Designing a minibinder against a bacterial ketopantoate reductase C-terminal domain-containing protein

Target sequence: MKILKNPFWEKFLLISAFSGVGAVTRVPIGIIRSFPETRKLLNDAMKEVMQVANARGVNLDQISLKKTWDFFDNLPPQGTASMQRDIMDGKPSELESQTGTIVRYGKESNVPTPINTFIYNSLLPVEKIARGLLNIAG

Starting binder: ENVEEKFIELLEKLKKKFTEDLFKEFFKDIKENISDFEFLGEKDGYLYFRFKYKGKTFILKIPLDPKNEDEFLYNVVLELLSMFGIDFQ

Computed backbone of the complex, before any changes:
């Protein structure tokens, strides 16, 4: 059994939420953080990751959330996540290991992850297409 | 050339720029745990590097021609963070 420590979960909080929201919105951080609807989406996606982490014994709190927002608010506006770019390019991405991990751990811990589940489900077909596991007959 | 030394210098710049505990420990951990550092080449405006970190091999890409140092340093942090997707076995 691998027990992930607090410093790892803080990095995962940042990158997994940003990657997922970036991939479904297809815009850089400058728009995500400025547009009220996507800012709320990113914030709520992060809260789900924090709830999953806390259910698994890792103490993430409002200080963790604030540190993560400080990073996003100072990131150059054209900043994009690797998973986001890969999905936009039709390439295999980290969907399973990032957003998929949140969804799986949420189920195991009885923690609702509706936002991350929506993101995962929405991106899964294009991920399978990129990996050659799904195609449109033609 | 001394590509690893330049990367270590970059980590020192990052530590000076990003003083929060989250980033300080992150950059220190990378510096203390990297090995087998190799430059792979240049493609599409990025420099590509390969190295081992805690037994796993990673590819890092860094923008070739940054517009300013702050933007560059933030983008490097973002690329470094993207290497640490969770792979729960």
């Amino acid at each position: 059994m691998k027990i992930l420590k607090n410093p790892f979960w803080e990095k995962f909080l940042l990158i997994s939420a940003f990657s997922g929201v970036g991939a479904v919105t297809r815009v850089p951080i400058g728009i995500i953080r400025s547009f009220p609807e996507t800012r709320k989406l990113l914030n709520d996606a992060m809260k789900e990751v924090m709830q999953v982490a806390n259910a698994r014994g890792v103490n993430l709190d409002q200080i963790s959330l604030k540190k993560t927002w400080d990073f996003f608010d100072n990131l150059p506006p054209q900043g994009t996540a690797s998973m986001q770019r890969d999905i936009m390019d039709g390439k295999p991405s980290e969907l399973e290991s990032q957003t998929g991990t949140i969804v799986r751990y949420g189920k195991e811990s009885n923690v609702p992850t509706p936002i991350n589940t929506f993101i995962y489900n929405s991106l899964l077909p294009v991920e399978k297409i990129a990996r050659g596991l799904l195609n449109i007959a033609g | 050339e001394n590509v690893e030394e330049k990367f270590i210098e970059l980590l020192e710049k990052l530590k000076k720029k990003f003083t929060e505990d989250l980033f300080k420990e992150f950059f220190k951990d990378i510096k203390e745990n990297i090995s087998d550092f190799e430059f792979l080449g240049e493609k599409d405006g990025y420099l590509y590097f390969r190295f081992k970190y805690k037994g796993k091999t990673f590819i890092l890409k860094i923008p070739l021609d940054p517009k300013n140092e702050d933007e560059f340093l933030y983008n490097v942090v973002l690329e470094l963070l993207s290497m640490f997707g969770i792979d729960f076995q």

Every structure and binding effect described here is a computational prediction, not a measurement.

1. Introduced into the starting binder, K61R/F88E gives a predicted affinity that is improved. Arg61, on the third strand, now touches the target's Arg85 despite their like charges. On the third helix, Phe88 lay against the target's Leu4, Thr101 and Tyr105, whereas Glu88 finds no lasting partner. Elsewhere, the binder's Glu20 gains a salt bridge to target Lys67, and its Ile86 reaches target Trp9. Neither replacement can be credited alone, and both are kept.

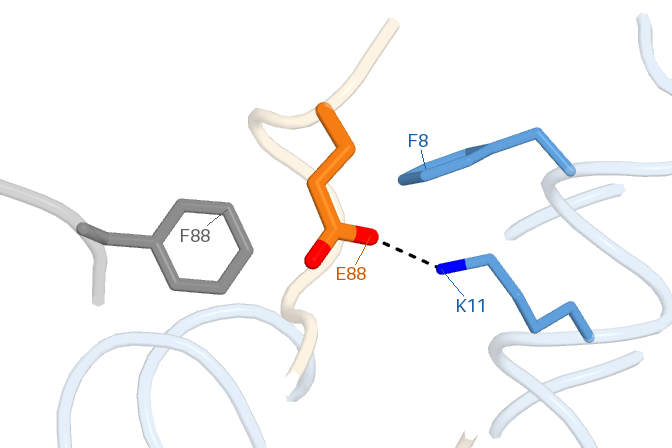
F88E near target Phe8 and Lys11, with the old binder overlaid on the new pose, the old side chain in gray, the new one in orange and target residues in blue. Throughout, dashed lines are the polar contacts of just the one model drawn; some don't hold up in repeat predictions, and the text doesn't count them.

2. R61M/L78K: a much worse binder, by prediction. No reliable complex emerges, so only the old contacts can guide us. Met61 removes a positive charge beside the target's Arg85, but Lys78 puts one on the third helix where leucine rested against the target's Phe18, Leu75 and Gly79. Burying that charge is plausibly costly, though the pair is not separated. Both are dropped.

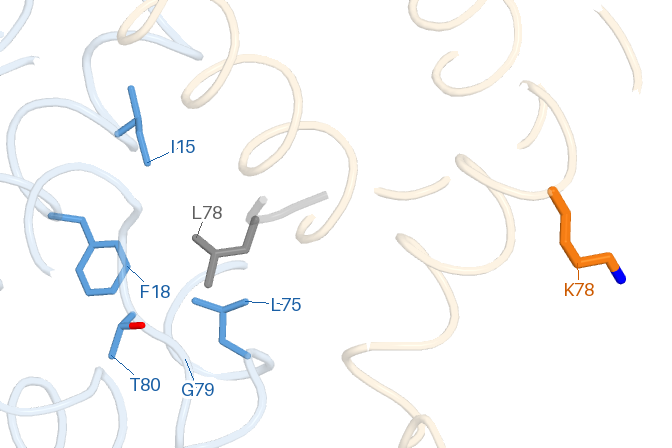
L78K overlaid on the earlier design's pose, among target Ile15, Phe18, Leu75, Gly79 and Thr80.

3. With E79Q, predicted binding deteriorates sharply relative to the best design so far. Glu79, on the third helix, forms a salt bridge with the target's Arg85. Glutamine has nearly the same shape but no charge, and the variant cannot be placed with confidence. The charge itself seems to matter, and Glu79 stays.

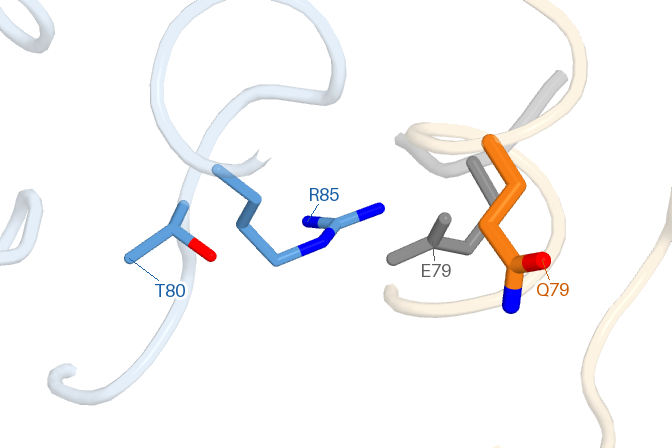
E79Q beside target Thr80 and Arg85.

4. F27L likely favors complex formation. Neither side chain at this second-helix position holds a contact with the target, so the effect is presumably indirect, perhaps through the binder's own packing. The binder gains hydrogen bonds from Phe84 to target Lys11, involving the backbone, and from Asp87 to target Tyr105. It loses the Glu20 salt bridge and Leu22's contact with Lys11. Leu27 is carried forward.

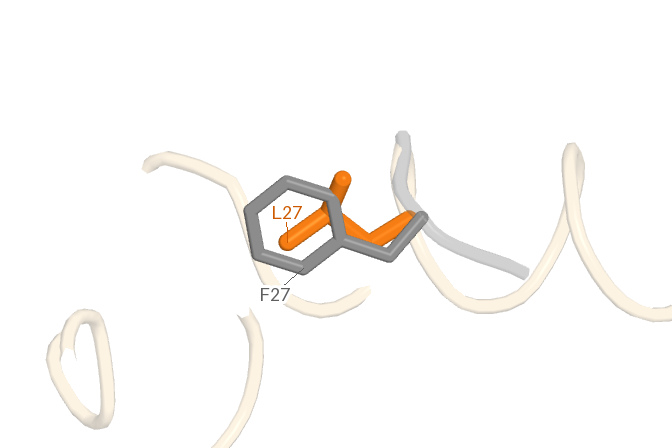
F27L, with no target residue near enough to draw.

5. Here E71K/E79A is examined, and modelled binding is greatly diminished by it. The binder's Glu71, on the third helix, lay against the target's Pro76 and Gln78 and hydrogen-bonded to the latter. The variant reverses that charge, removes the partner of target Arg85, and yields no dependable pose. Given variant 3, losing Glu79 could be explanation enough. Neither replacement is kept.

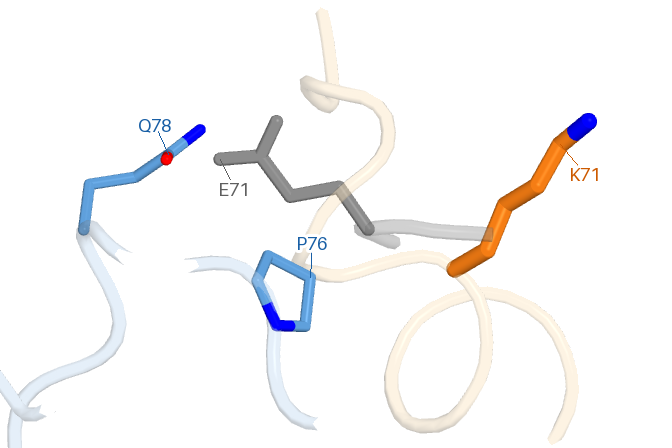
E71K overlaid on the earlier design's pose, near target Pro76 and Gln78.

6. Introduced into the binder, L22V gives a computed affinity that is compromised. On the second helix, the shorter valine retains leucine's contact with the target's Glu10 and adds Pro7, while the hydrogen bond between binder Phe84 and target Lys11 disappears. That loss may contribute, but the local contacts do not explain the decline. Leu22 remains.

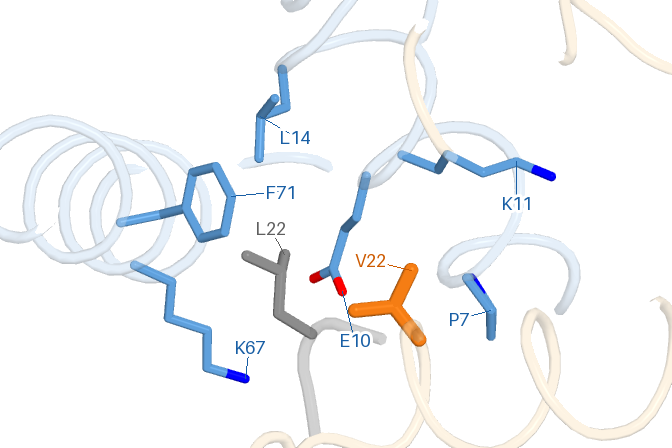
L22V among target Pro7, Glu10, Lys11, Leu14, Lys67 and Phe71.

7. S82D: a far weaker predicted binder. The binder's Ser82, on the third helix, made a backbone hydrogen bond with the target's Gln98, and the aspartate variant has no trustworthy pose. A new negative charge near target Glu94 may be hard to accommodate in this version of the interface. The replacement is set aside.

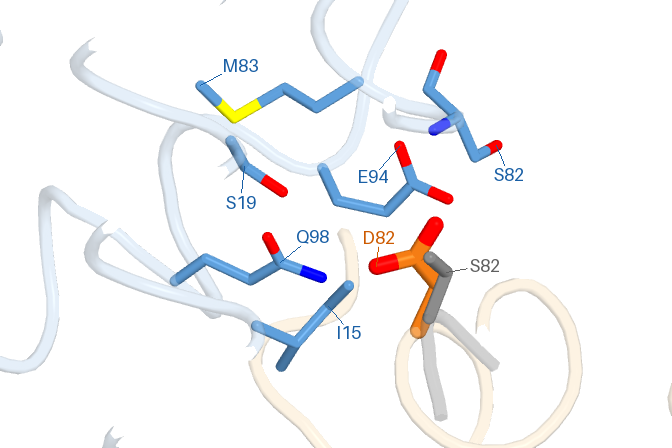
S82D overlaid on the earlier design's pose, near target Ile15, Ser82, Glu94 and Gln98.

8. For L78F/E79M, computed binding falls well below that of the best design so far, with no convincing complex. Leu78 fitted against the target's Phe18, Phe71 and Leu75, where a rigid ring might be crowded. But Met79 also abolishes the salt bridge to target Arg85, so this says little about phenylalanine itself. Both are discarded.

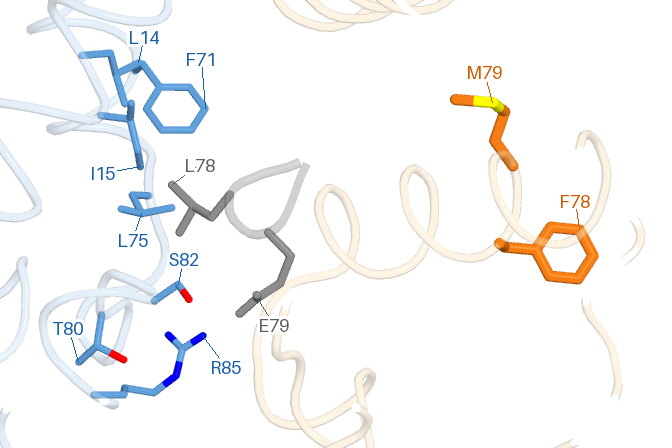
L78F/E79M overlaid on the earlier design's pose, near target Leu14, Ile15, Phe71, Leu75 and Arg85.

9. S82D/G85V is predicted to favor complex formation. The binder's Gly85, on the third helix, only grazed target Ser97, whereas Val85 nestles among the target's Phe8, Lys11, Phe12 and Ile15. Asp82 hydrogen-bonds to target Gln98, and binder Tyr46 comes against target Arg85. Since S82D alone did badly in the same background, valine makes the difference, probably by filling a hydrophobic hollow that glycine leaves empty. Whether aspartate adds anything is unresolved, but both go forward.

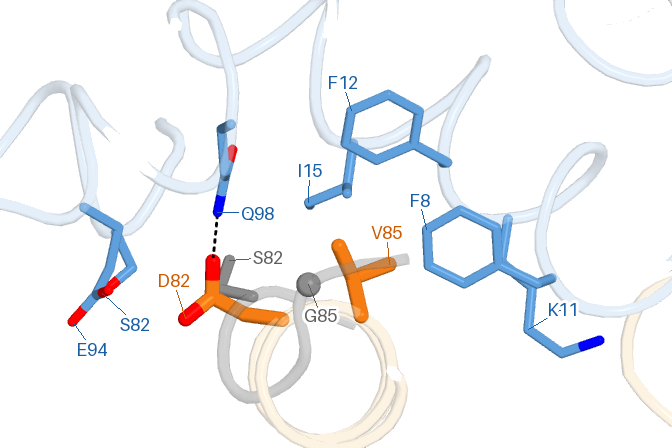
S82D/G85V among target Phe8, Lys11, Phe12, Ile15, Glu94 and Gln98.

10. Next is F18Y/P63E/Q89Y, and predicted binding is severely diminished, leaving no reliable pose. The binder's Phe18, in a loop, lay against target Phe71, and Pro63, on the third strand, just brushed target Arg85. The terminal Gln89 touched the target's Phe8 and Thr101 and hydrogen-bonded to Thr101 and the Ser97 backbone. Tyrosine may be unable to reproduce those bonds, but any of the three replacements could be responsible. None is retained.

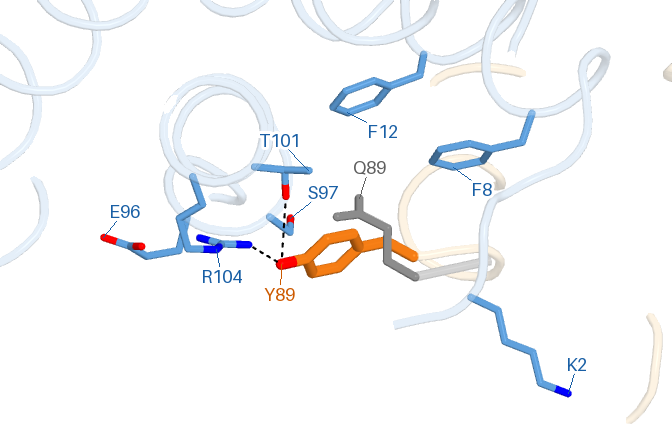
Q89Y near target Phe8, Phe12, Ser97 and Thr101.

11. Introduced into the binder, F84Q gives a much lower predicted affinity. Phe84, on the third helix, sat against the target's Phe8 and Lys11. The pose now shifts, Gln84 hydrogen-bonds to target Ser82 instead, and binder Tyr46 loses its hold on target Arg85. The ring probably helps seat the helix in a way that new polar contacts cannot match. Phe84 stays.

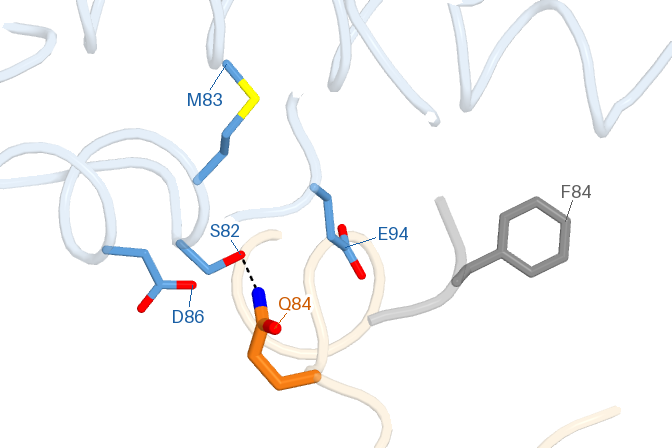
F84Q with the old binder overlaid on the new pose, near target Ser82, Met83, Asp86 and Glu94.

12. E20M: a better binder in the calculation. By now Glu20, in a loop, has no stable partner, whereas methionine lies against the target's Lys67, presumably along its aliphatic stem. The binder's Asp21 loses its salt bridge to that lysine and Phe84 loses touch with target Lys11. However, Glu88 gains a salt bridge to Lys11, and Ile86 settles against target Ser97 and Gln98, so the benefit may be spread out. Met20 is adopted.

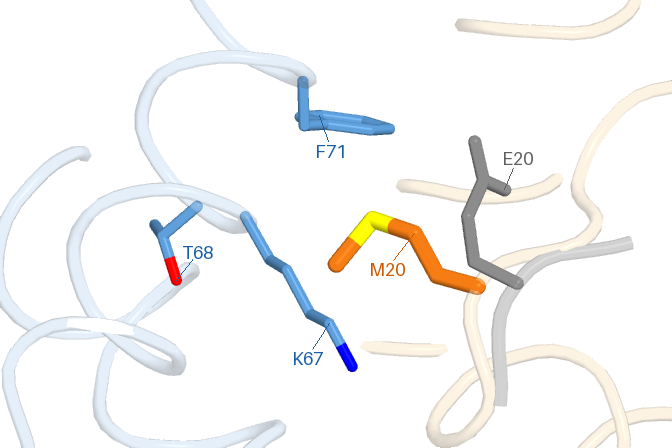
E20M beside target Lys67, Thr68 and Phe71.

13. With L81I/I86K, modelled binding deteriorates relative to the best design so far. Both sit on the third helix. Ile81 keeps the contact with target Lys11 and trades Leu14 for Ile15. Ile86 rested against the target's Glu94, Ser97 and Gln98, but Lys86 hardly reaches Glu94, despite the opposite charges. The Glu88 salt bridge also goes. Lost packing at position 86 is a plausible cause, though not isolated, and the pair is dropped.

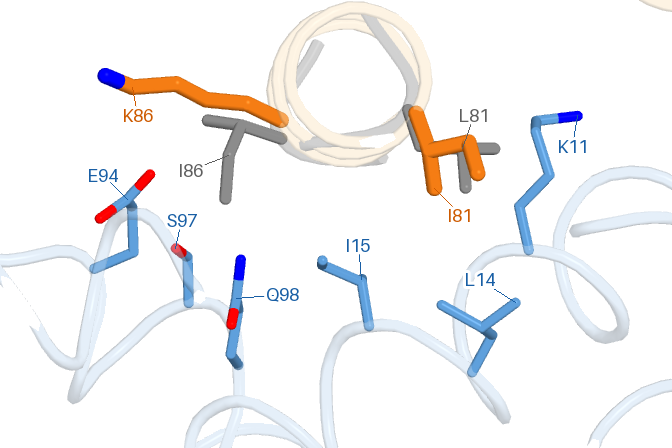
L81I/I86K near target Lys11, Leu14, Ile15, Glu94, Ser97 and Gln98.

14. Y46E/E71K likely disfavors complex formation, and strongly. Tyr46, on the second strand, both leaned on and hydrogen-bonded to the target's Arg85, and Glu71 touched target Pro76. Glutamate could in principle pair with the arginine, but it lacks the ring's reach and surface, and no credible pose results. Lys71 is again tested only in company, so the cost cannot be apportioned. Neither is kept.

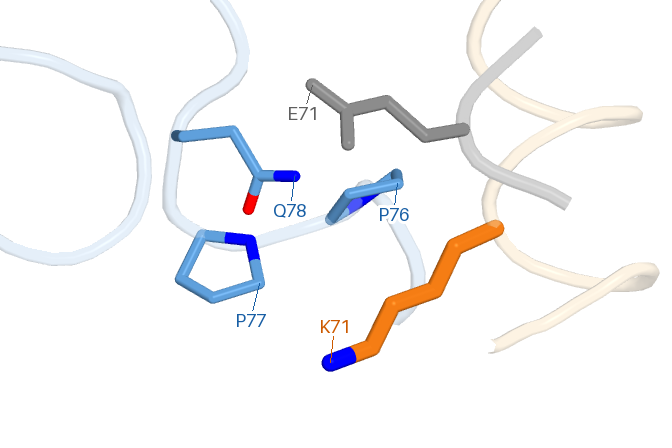
E71K beside target Pro76, Pro77 and Gln78.

15. Here D21E/L81A/E88S is examined. Expected binding is heavily diminished, and the complex is no longer well defined. Asp21, on the second helix, was only marginally in touch with target Lys67. Ala81 removes most of a side chain that covered the target's Lys11 and Leu14, and Ser88 cannot keep Glu88's salt bridge to Lys11. These two losses around one lysine seem the likelier cause. All three are discarded.

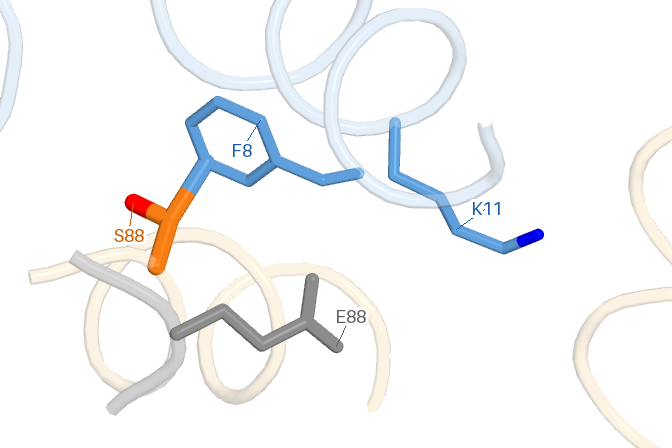
E88S near target Phe8 and Lys11.

16. Introduced into the binder, M20Q/R61H gives a modelled affinity that is badly compromised. Gln20 still lies against target Lys67. Arg61 had been hydrogen-bonding to the target's Ser82 and forming a salt bridge with its Asp86, and the shorter, mostly neutral histidine holds neither. Tyr46 also loses its hydrogen bond to target Arg85. This points to position 61, without clearing Gln20. Neither goes forward.

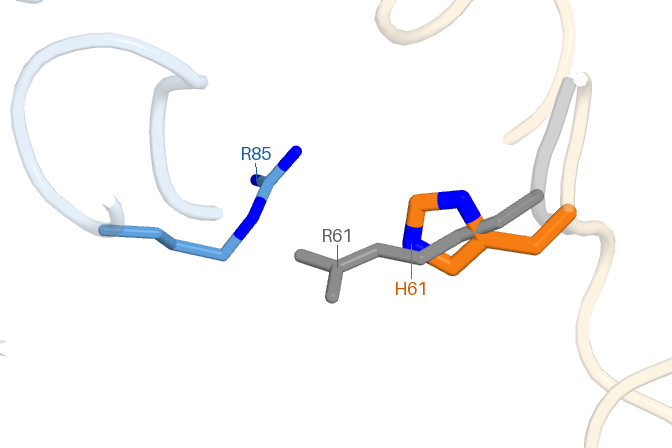
R61H with the old binder overlaid on the new pose, beside target Arg85.

17. L22V/F58M/L81I: a better predicted binder. Val22 touches the target's Pro7 and Glu10, where leucine touched Glu10 and Lys11, and Ile81 again trades target Leu14 for Ile15. Position 58, on the third strand, has no persistent target contact before or after. The binder's Asp44 gains a salt bridge to target Lys91, while Leu78 loses target Phe18. Val22 and Ile81 each appeared in a poorer variant earlier, so context seems to matter, and the contacts do not single out a cause. All three are kept.

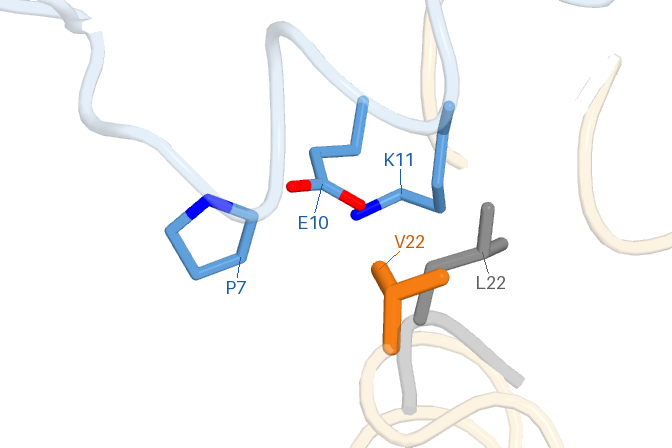
L22V beside target Pro7, Glu10 and Lys11.

Variant 17 is the best design overall, with a confidently modelled interface and far better predicted binding than the start. It carries E20M/L22V/F27L/F58M/K61R/L81I/S82D/G85V/F88E.

Final binder: ENVEEKFIELLEKLKKKFTMDVFKEFLKDIKENISDFEFLGEKDGYLYFRFKYKGKTMILRIPLDPKNEDEFLYNVVLELIDMFVIDEQ

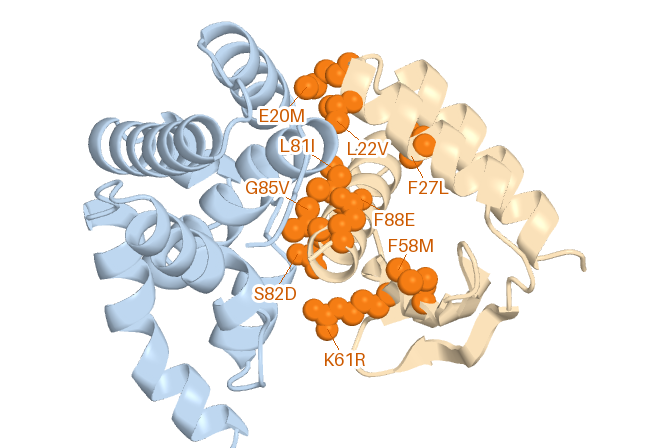
The final complex, with the target in pale blue, the binder in pale orange and side chains that differ from the start as orange spheres.

The predictions favor a binder whose third helix lays nonpolar side chains along the target. Tyr74, Val77 and Leu78, helped by Phe18 and Phe23, cover the patch around target Phe71 and Leu75. Leucine or isoleucine at 81 meets target Lys11, and valine at 85 fills the space by target Phe8, Phe12 and Ile15. Phenylalanine is preferred to glutamine at 84, methionine to glutamate at 20, and leucine to phenylalanine at 27, away from the interface.

Among polar contacts, the clearest preference is for a negative charge at 79, facing target Arg85. The favored design also has Tyr46 bonding to that arginine, Arg61 reaching target Ser82 and Asp86, Glu88 pairing with target Lys11, and Gln89 bonding to target Ser97 and Thr101. The models argue against neutralizing Glu79, making position 84 polar, or introducing Asp82 without Val85. On evidence from combined replacements only, they also discourage lysine at 71, 78 or 86, alanine at 81, and shorter side chains at 46, 61 and 88.